# Editing a minibinder against Bacillus RadC

Let's begin with the surface the binder covers. On our target, the DNA repair protein RadC from Bacillus, it consists of one face of a helix and the strands beside it, with a mix of charged and hydrophobic side chains.

The target sequence: MFKEAFKRSAASFICVHNHPSGDPTPSREDIEVTRRLFECGNLIGIELLDHLVIGDKKFVSLKEKGYL

The starting minibinder, 90 residues long: NNLALLDSPEGVERVARSLEGRLDRLRPRHSSFHALLLDFFGRLAIRKLRRTRDRRLRRRIVRIIASQIELHERMARRAERRARAAAANQ

The two are predicted to dock like this:
Amino acid sequence: MFKEAFKRSAASFICVHNHPSGDPTPSREDIEVTRRLFECGNLIGIELLDHLVIGDKKFVSLKEKGYL
Amino acid sequence: NNLALLDSPEGVERVARSLEGRLDRLRPRHSSFHALLLDFFGRLAIRKLRRTRDRRLRRRIVRIIASQIELHERMARRAERRARAAAANQ
């Protein structure tokens, strides 16, 4: 489920999260939790570059959708 | 008020240990993706809380992380109640 959910570089990272249903549409909780932790990351100097929700052969980037 | 504790190193350490303890107890109760995110970011934020001299930053960190911990504690208690109710009906 959460394979490689975090990849870390010196000052940034990307979260990857799959939906077992195959539908990559982020839930309200996906968006709200991600926004709060993005805010926290910015305050502590560790940038969340994106959060990808993975479905069957497709994905949604929370950054591209404007949720971050 | 717990935010007043953030004005001294001893107070900061007490708050940091309290938040870490809450994360430790939450981890086995709620193993969703959102709980993993909270655990990861929460511990990084607590590390920053201990290191920074910026009192405003300390308060912002605590407010964000404490509110997220509280939300996840409520979700864990709800899930536990549902599980117990389901087991009692078998």

Every structure and every change in binding here is computed, not measured. At each step we compare a variant with the parent, the best design so far. Edited residues always belong to the binder.

## Threonine in place of Ser32

Ser32 lies in a loop. The starting design has no reliable modelled placement on the target, so we cannot say what it touches.

What threonine does to predicted binding is essentially nothing. The placement remains uncertain, and we keep serine.

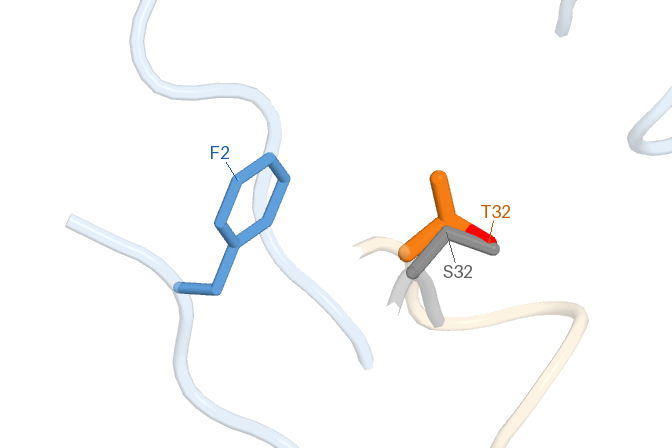
Threonine in place of Ser32 near the target's Phe2, with the old side chain gray, the new one orange and target residues blue. These views use one predicted model apiece and draw its polar contacts as dashes; the text counts only contacts that most of the models share.

## Glutamine in place of Phe41

Phe41 is in the binder's third helix, and its contacts are likewise unknown.

The glutamine form is predicted to grip the target far more tightly, and it becomes the parent. We now have a defined complex, in which Gln41 lies against the target's Leu37 and Cys40 and hydrogen bonds to the backbone of that leucine. An amide can make this bond where a phenyl ring cannot, which may help fix the binder in position.

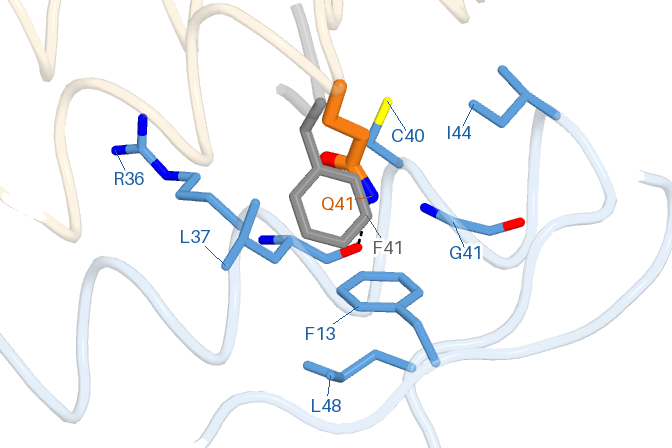
Glutamine in place of Phe41, with target residues including Leu37, Cys40 and Ile44.

## Asparagine in place of His34

Earlier in the same helix, His34 rests against the target's His17, Glu29 and Val33 and hydrogen bonds to its Asp30.

Predicted affinity goes up, and we carry asparagine forward. Asn34 still touches the target's Val33 and now hydrogen bonds to both Glu29 and Asp30. A compact amide seems to sit at the right distance to serve both acids.

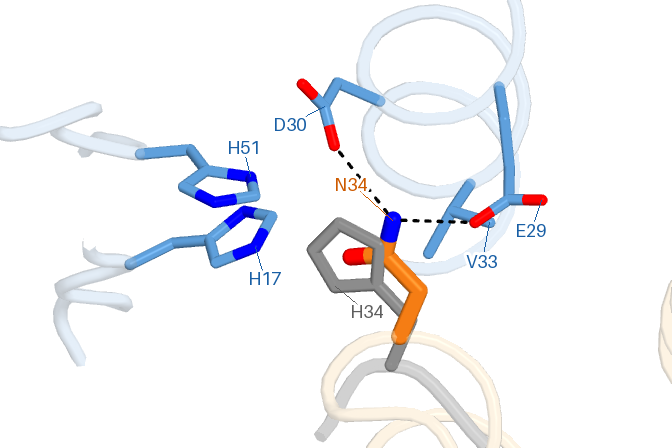
Asparagine in place of His34, with the target's His17, Glu29, Asp30, Val33 and His51.

## Tyrosine in place of Leu37, glutamate in place of Ala45

Both positions are in the third helix. The binder's Leu37 meets the target's Cys15 and the target's own Leu37, while Ala45 touches the target's Ile44.

The effect of this pair on predicted binding is a sharp reduction, so the parent stands. The binder no longer has a dependable placement. Tyrosine may be too bulky, or glutamate may put a charge against a hydrophobic surface, but we cannot separate the two.

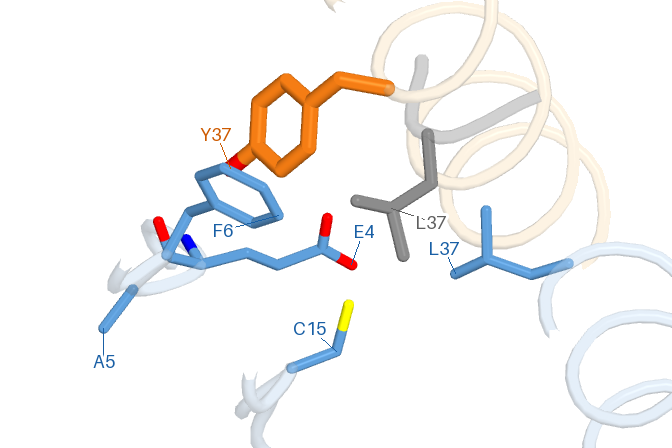
Tyrosine in place of the binder's Leu37, with target residues including Phe6, Cys15 and Leu37.

## Isoleucine in place of Arg60

Now to the fourth helix, where Arg60 leans on the target's Leu43.

This form is expected to hold the target far less tightly, and arginine stays. Ile60 still reaches that leucine, but the binder's Ile64 loses touch with the target's Glu39. Perhaps the shorter, branched side chain shifts how the helix sits, though the contacts hardly explain so large a loss.

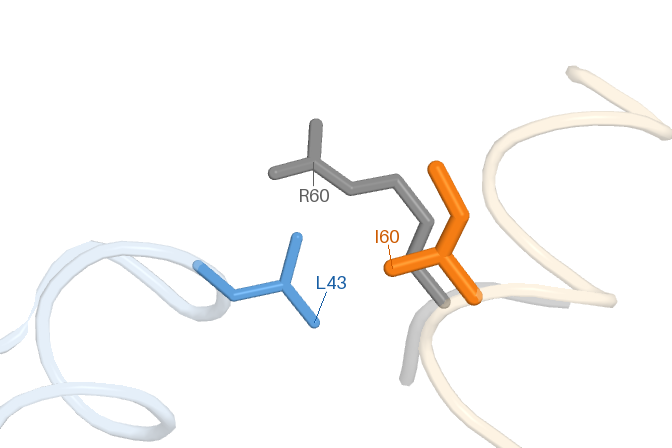
Isoleucine in place of Arg60, with the target's Leu43.

## Phenylalanine in place of Gln68

Gln68, two turns further along, contacts the target's Cys40.

Predicted affinity stays about the same, so we keep glutamine. The ring spreads across the target's Arg36, Leu37 and Cys40, while the binder's Met75 comes away from the target's Val33. The gain in one place may be cancelled in the other.

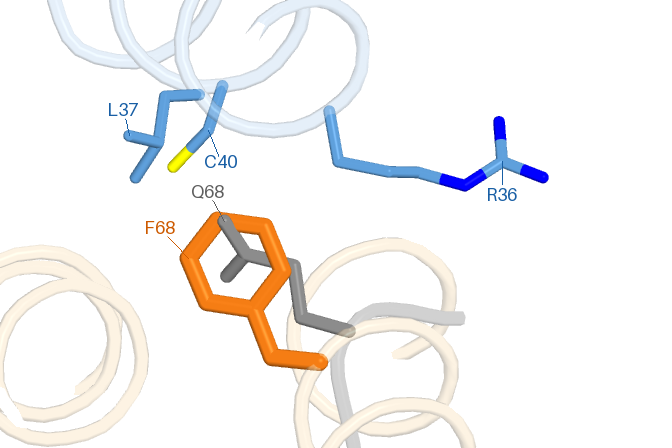
Phenylalanine in place of Gln68, with the target's Arg36, Leu37 and Cys40.

## Arginine in place of Ser31

Ser31 is a loop residue with no lasting contact with the target.

This edit does next to nothing to computed binding, and we leave it behind. Arginine finds no stable partner either, which is probably why the added charge matters so little.

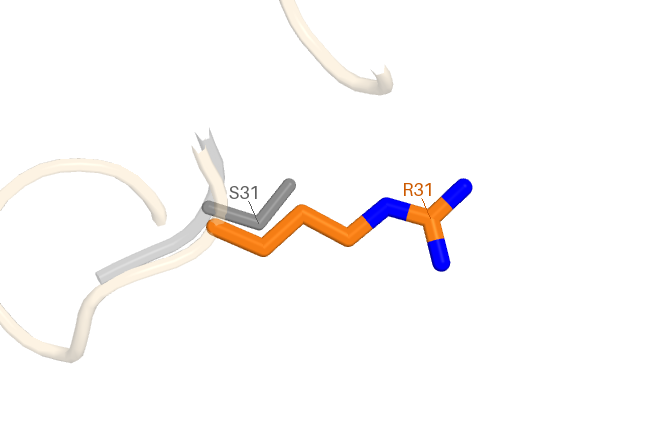
Arginine in place of Ser31, with no target residue near enough to draw.

## Arginine in place of Asn34, serine in place of Ile64

Asn34 hydrogen bonds to the target's Glu29 and Asp30. Ile64, in the fourth helix, covers the target's Glu39, Cys40 and Leu43.

The modelled grip is much weaker, and neither edit is kept. Arg34 forms salt bridges with both acids, but Ser64 only grazes the target's Cys40 and Leu43, and the binder's Met75 leaves the target's Val33. Crowding by arginine, lost hydrophobic packing, or both could be responsible.

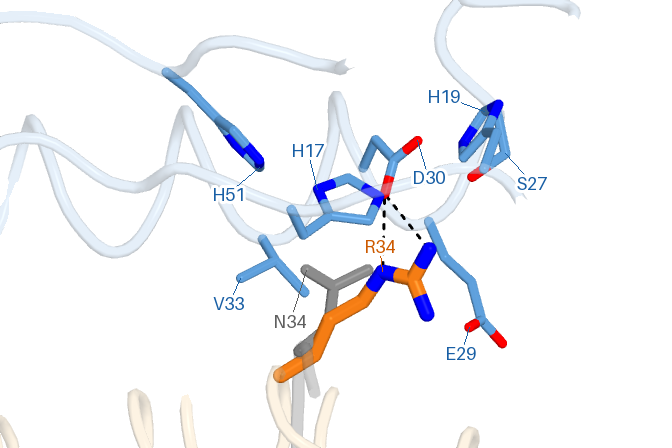
Arginine in place of Asn34, with target residues including His17, Glu29, Asp30 and Val33.

## Glycine in place of Pro28

Pro28, in the second helix, makes no consistent contact with the target.

Predicted affinity falls steeply, so proline stays. Glycine makes no such contact either, yet the binder's Ser67 loses a backbone hydrogen bond with the target's Arg36, and Met75 loses the target's Val33. Replacing the most constrained residue with the most flexible may loosen the structure supporting the interface.

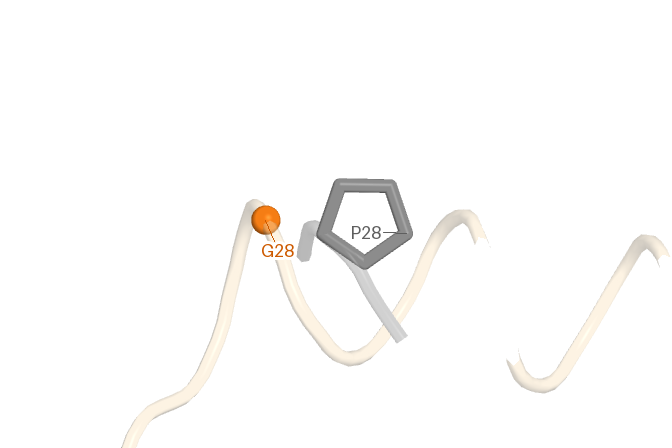
Glycine in place of Pro28, with no target residue within drawing range.

## Arginine in place of Ser32, methionine in place of Gln68

In the parent, Ser32 just brushes the target's Glu29, and Gln68 touches the target's Cys40.

Together these edits reduce predicted binding, and we keep neither. Arg32 gains a salt bridge with that glutamate and Met68 retains the cysteine contact, but the backbone hydrogen bond between the binder's Ser67 and the target's Arg36 disappears. That loss may outweigh the new bridge, though we cannot assign it to either edit.

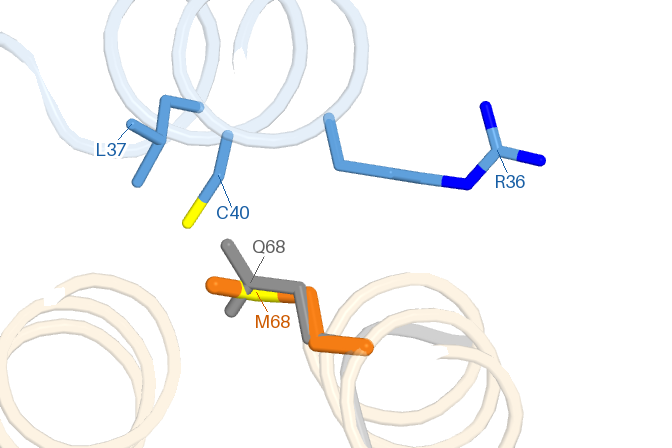
Methionine in place of Gln68, with the target's Arg36, Leu37 and Cys40.

## Glycine in place of Leu37

This time the binder's Leu37, which lies against the target's Cys15 and Leu37, changes alone.

The glycine form is predicted to grip far more weakly, and the parent stands. Gly37 scarcely reaches the target's Phe6 and Leu37. The binder's Phe33 and Leu36 pick up contacts, but Asn34 loses its hydrogen bonds to both acids and Leu38 leaves the target's Val33. Removing the side chain probably lets the helix slip, and glycine also tends to destabilize helices.

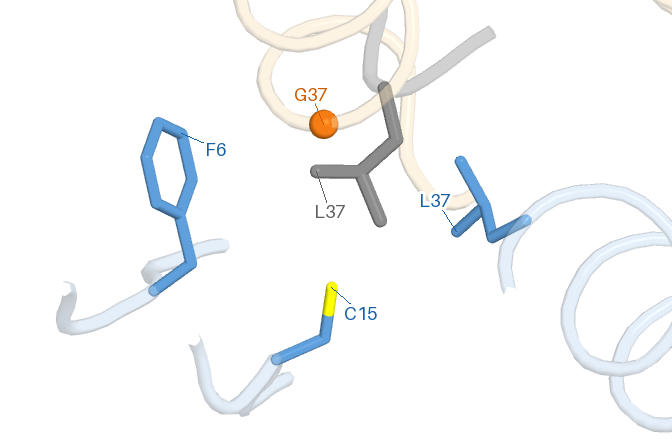
Glycine in place of the binder's Leu37, with the target's Phe6, Cys15 and Leu37.

## Proline in place of Lys48

Lys48, late in the third helix, rests on the target's Ile44.

Computed affinity drops a long way, and lysine stays. The binder's position on the target becomes uncertain. Proline lacks the backbone hydrogen that a helix needs for its internal bonding, so it likely distorts this one.

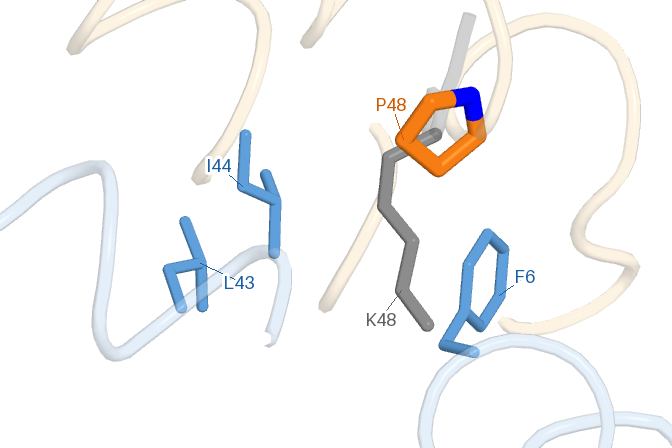
Proline in place of Lys48, with the target's Phe6, Leu43 and Ile44.

## Glutamate in place of Ser67

Ser67, in the fourth helix, hydrogen bonds with the target's Arg36.

Glutamate leaves predicted binding essentially unchanged, so we keep serine. Glu67 forms a salt bridge with that arginine but also comes close to the target's Glu39. Attraction and repulsion may roughly cancel.

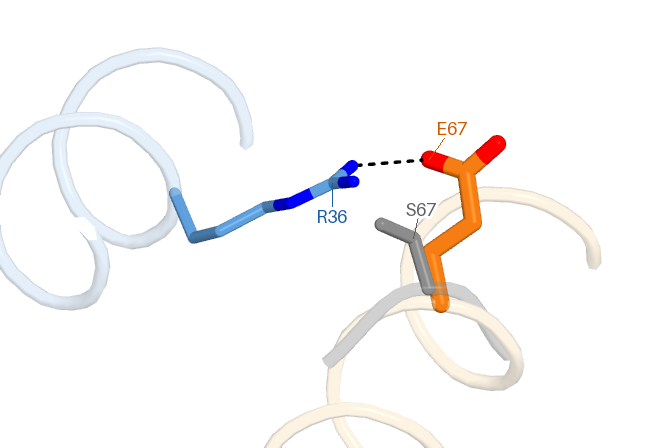
Glutamate in place of Ser67, with the target's Arg36.

## Glutamine in place of Leu37, leucine in place of Ile61

The binder's Leu37 sits on the target's Cys15 and Leu37. Ile61, in the fourth helix, only skims the target's Leu43.

This form is expected to grip more tightly, and both edits enter the parent. Gln37 keeps the same partners, Leu61 settles against the target's Leu43, and the binder's Phe33 gains contact with the target's Cys15. Glutamine seems close enough in size to fill leucine's space, and the different branching of Leu61 may improve its fit. Neither edit can take the credit alone.

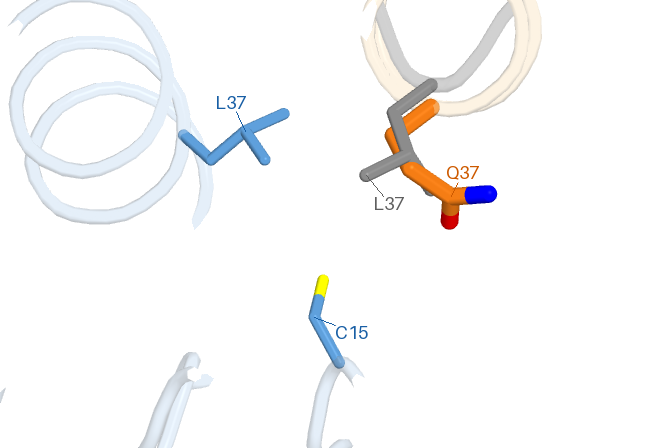
Glutamine in place of the binder's Leu37, with the target's Cys15 and Leu37.

## Glutamine in place of Asn34

Asn34 bonds to the target's Glu29 and Asp30 and touches its Val33. Glutamine offers the same amide, one carbon further out.

Predicted affinity goes down sharply, and asparagine stays. Gln34 contacts the target's His17 and Val33 and still bonds to Asp30, but no longer to Glu29. The binder's Phe33 also loses the target's Cys15 and Val16. The extra length probably pushes this end of the helix out of place.

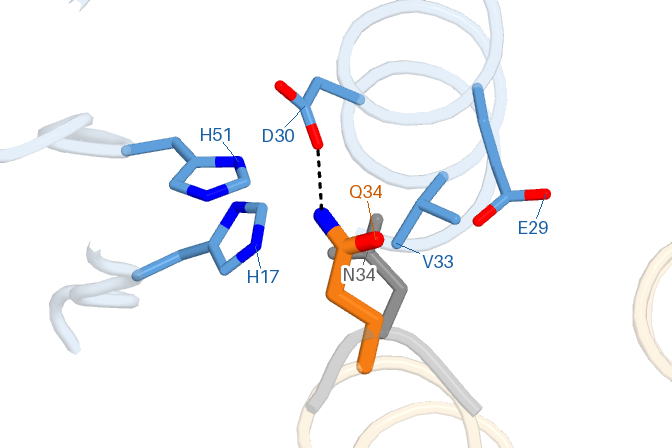
Glutamine in place of Asn34, with the target's His17, Glu29, Asp30, Val33 and His51.

## Arginine in place of Asn34

Here arginine is the only edit, again replacing the amide that links the target's Glu29 and Asp30.

The result is a large reduction in predicted binding, so the parent stands. Arg34 makes salt bridges with both acids and touches the target's His17 and Val33, while the binder's Phe33 loses the target's Cys15. Histidine, glutamine and arginine are all larger than asparagine and all fare worse, suggesting that fit matters more here than charge.

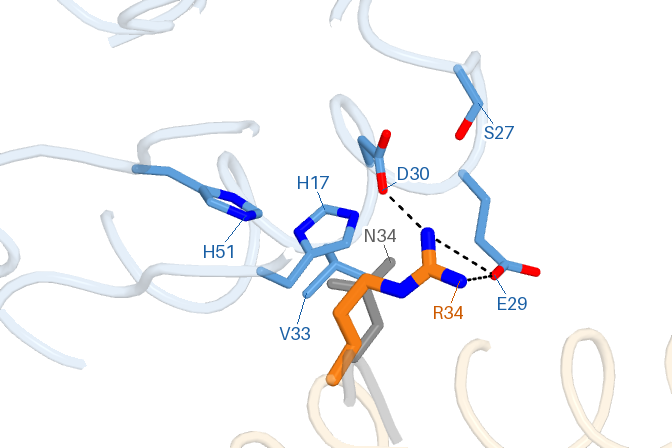
Arginine in place of Asn34, with target residues including His17, Glu29, Asp30 and Val33.

## Serine in place of Phe33

Phe33, at the start of the third helix, lies across the target's strand residues Cys15, Val16 and His17.

The serine form has a weaker modelled grip, and we keep phenylalanine. Ser33 makes only glancing contact with the target's Val16 and His17, presumably because it is too small to cover the strand.

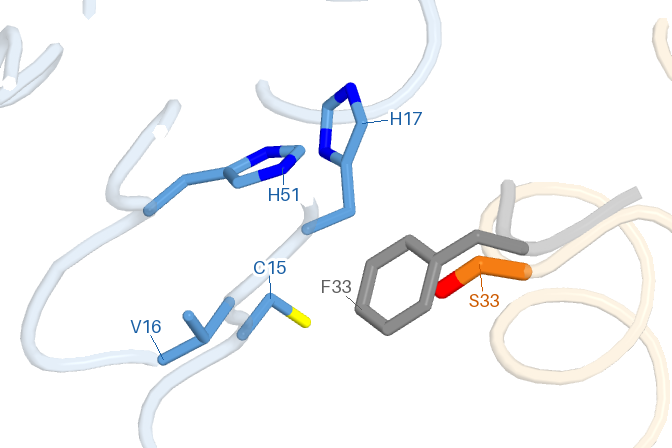
Serine in place of Phe33, with the target's Cys15, Val16, His17 and His51.

## What this target wants from a binder

The best design overall carries Asn34, Gln37, Gln41 and Leu61. It has a well-defined modelled interface and is predicted to bind far better than the start.

Its sequence: NNLALLDSPEGVERVARSLEGRLDRLRPRHSSFNALQLDFQGRLAIRKLRRTRDRRLRRRLVRIIASQIELHERMARRAERRARAAAANQ

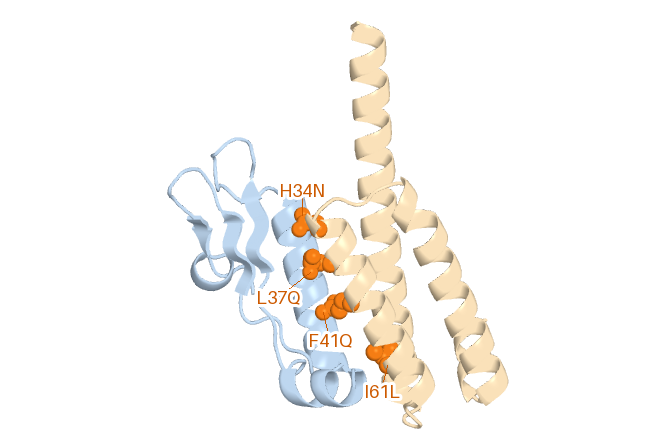
The final complex, with the target pale blue, the binder pale orange and side chains that differ from the start as orange spheres.

The predictions favor an interface carried by the binder's third and fourth helices. On the third, they favor a large hydrophobic side chain at 33 over the target's strand, and a short amide at 34 for the target's Glu29 and Asp30. Position 37 suits a medium-sized side chain, and 41 a glutamine that can bond to the backbone of the target's Leu37.

On the fourth helix, the favored arrangement has Arg60, Leu61 and Ile64 around the target's Leu43, with some latitude at 67 and 68. The model also puts the binder's Leu44 and Lys48 on the target's Ile44, gathers Leu38, Leu71 and Met75 around the target's Val33, and pairs Arg74 with the target's Glu32. Of that last group, only Lys48 is tested by an edit.

The predictions argue against longer side chains at 34, tiny ones at 33 or 37, isoleucine at 60, proline at 48 and glycine at 28. They also give no reason to chase salt bridges, since none of the variants that add one improves computed binding.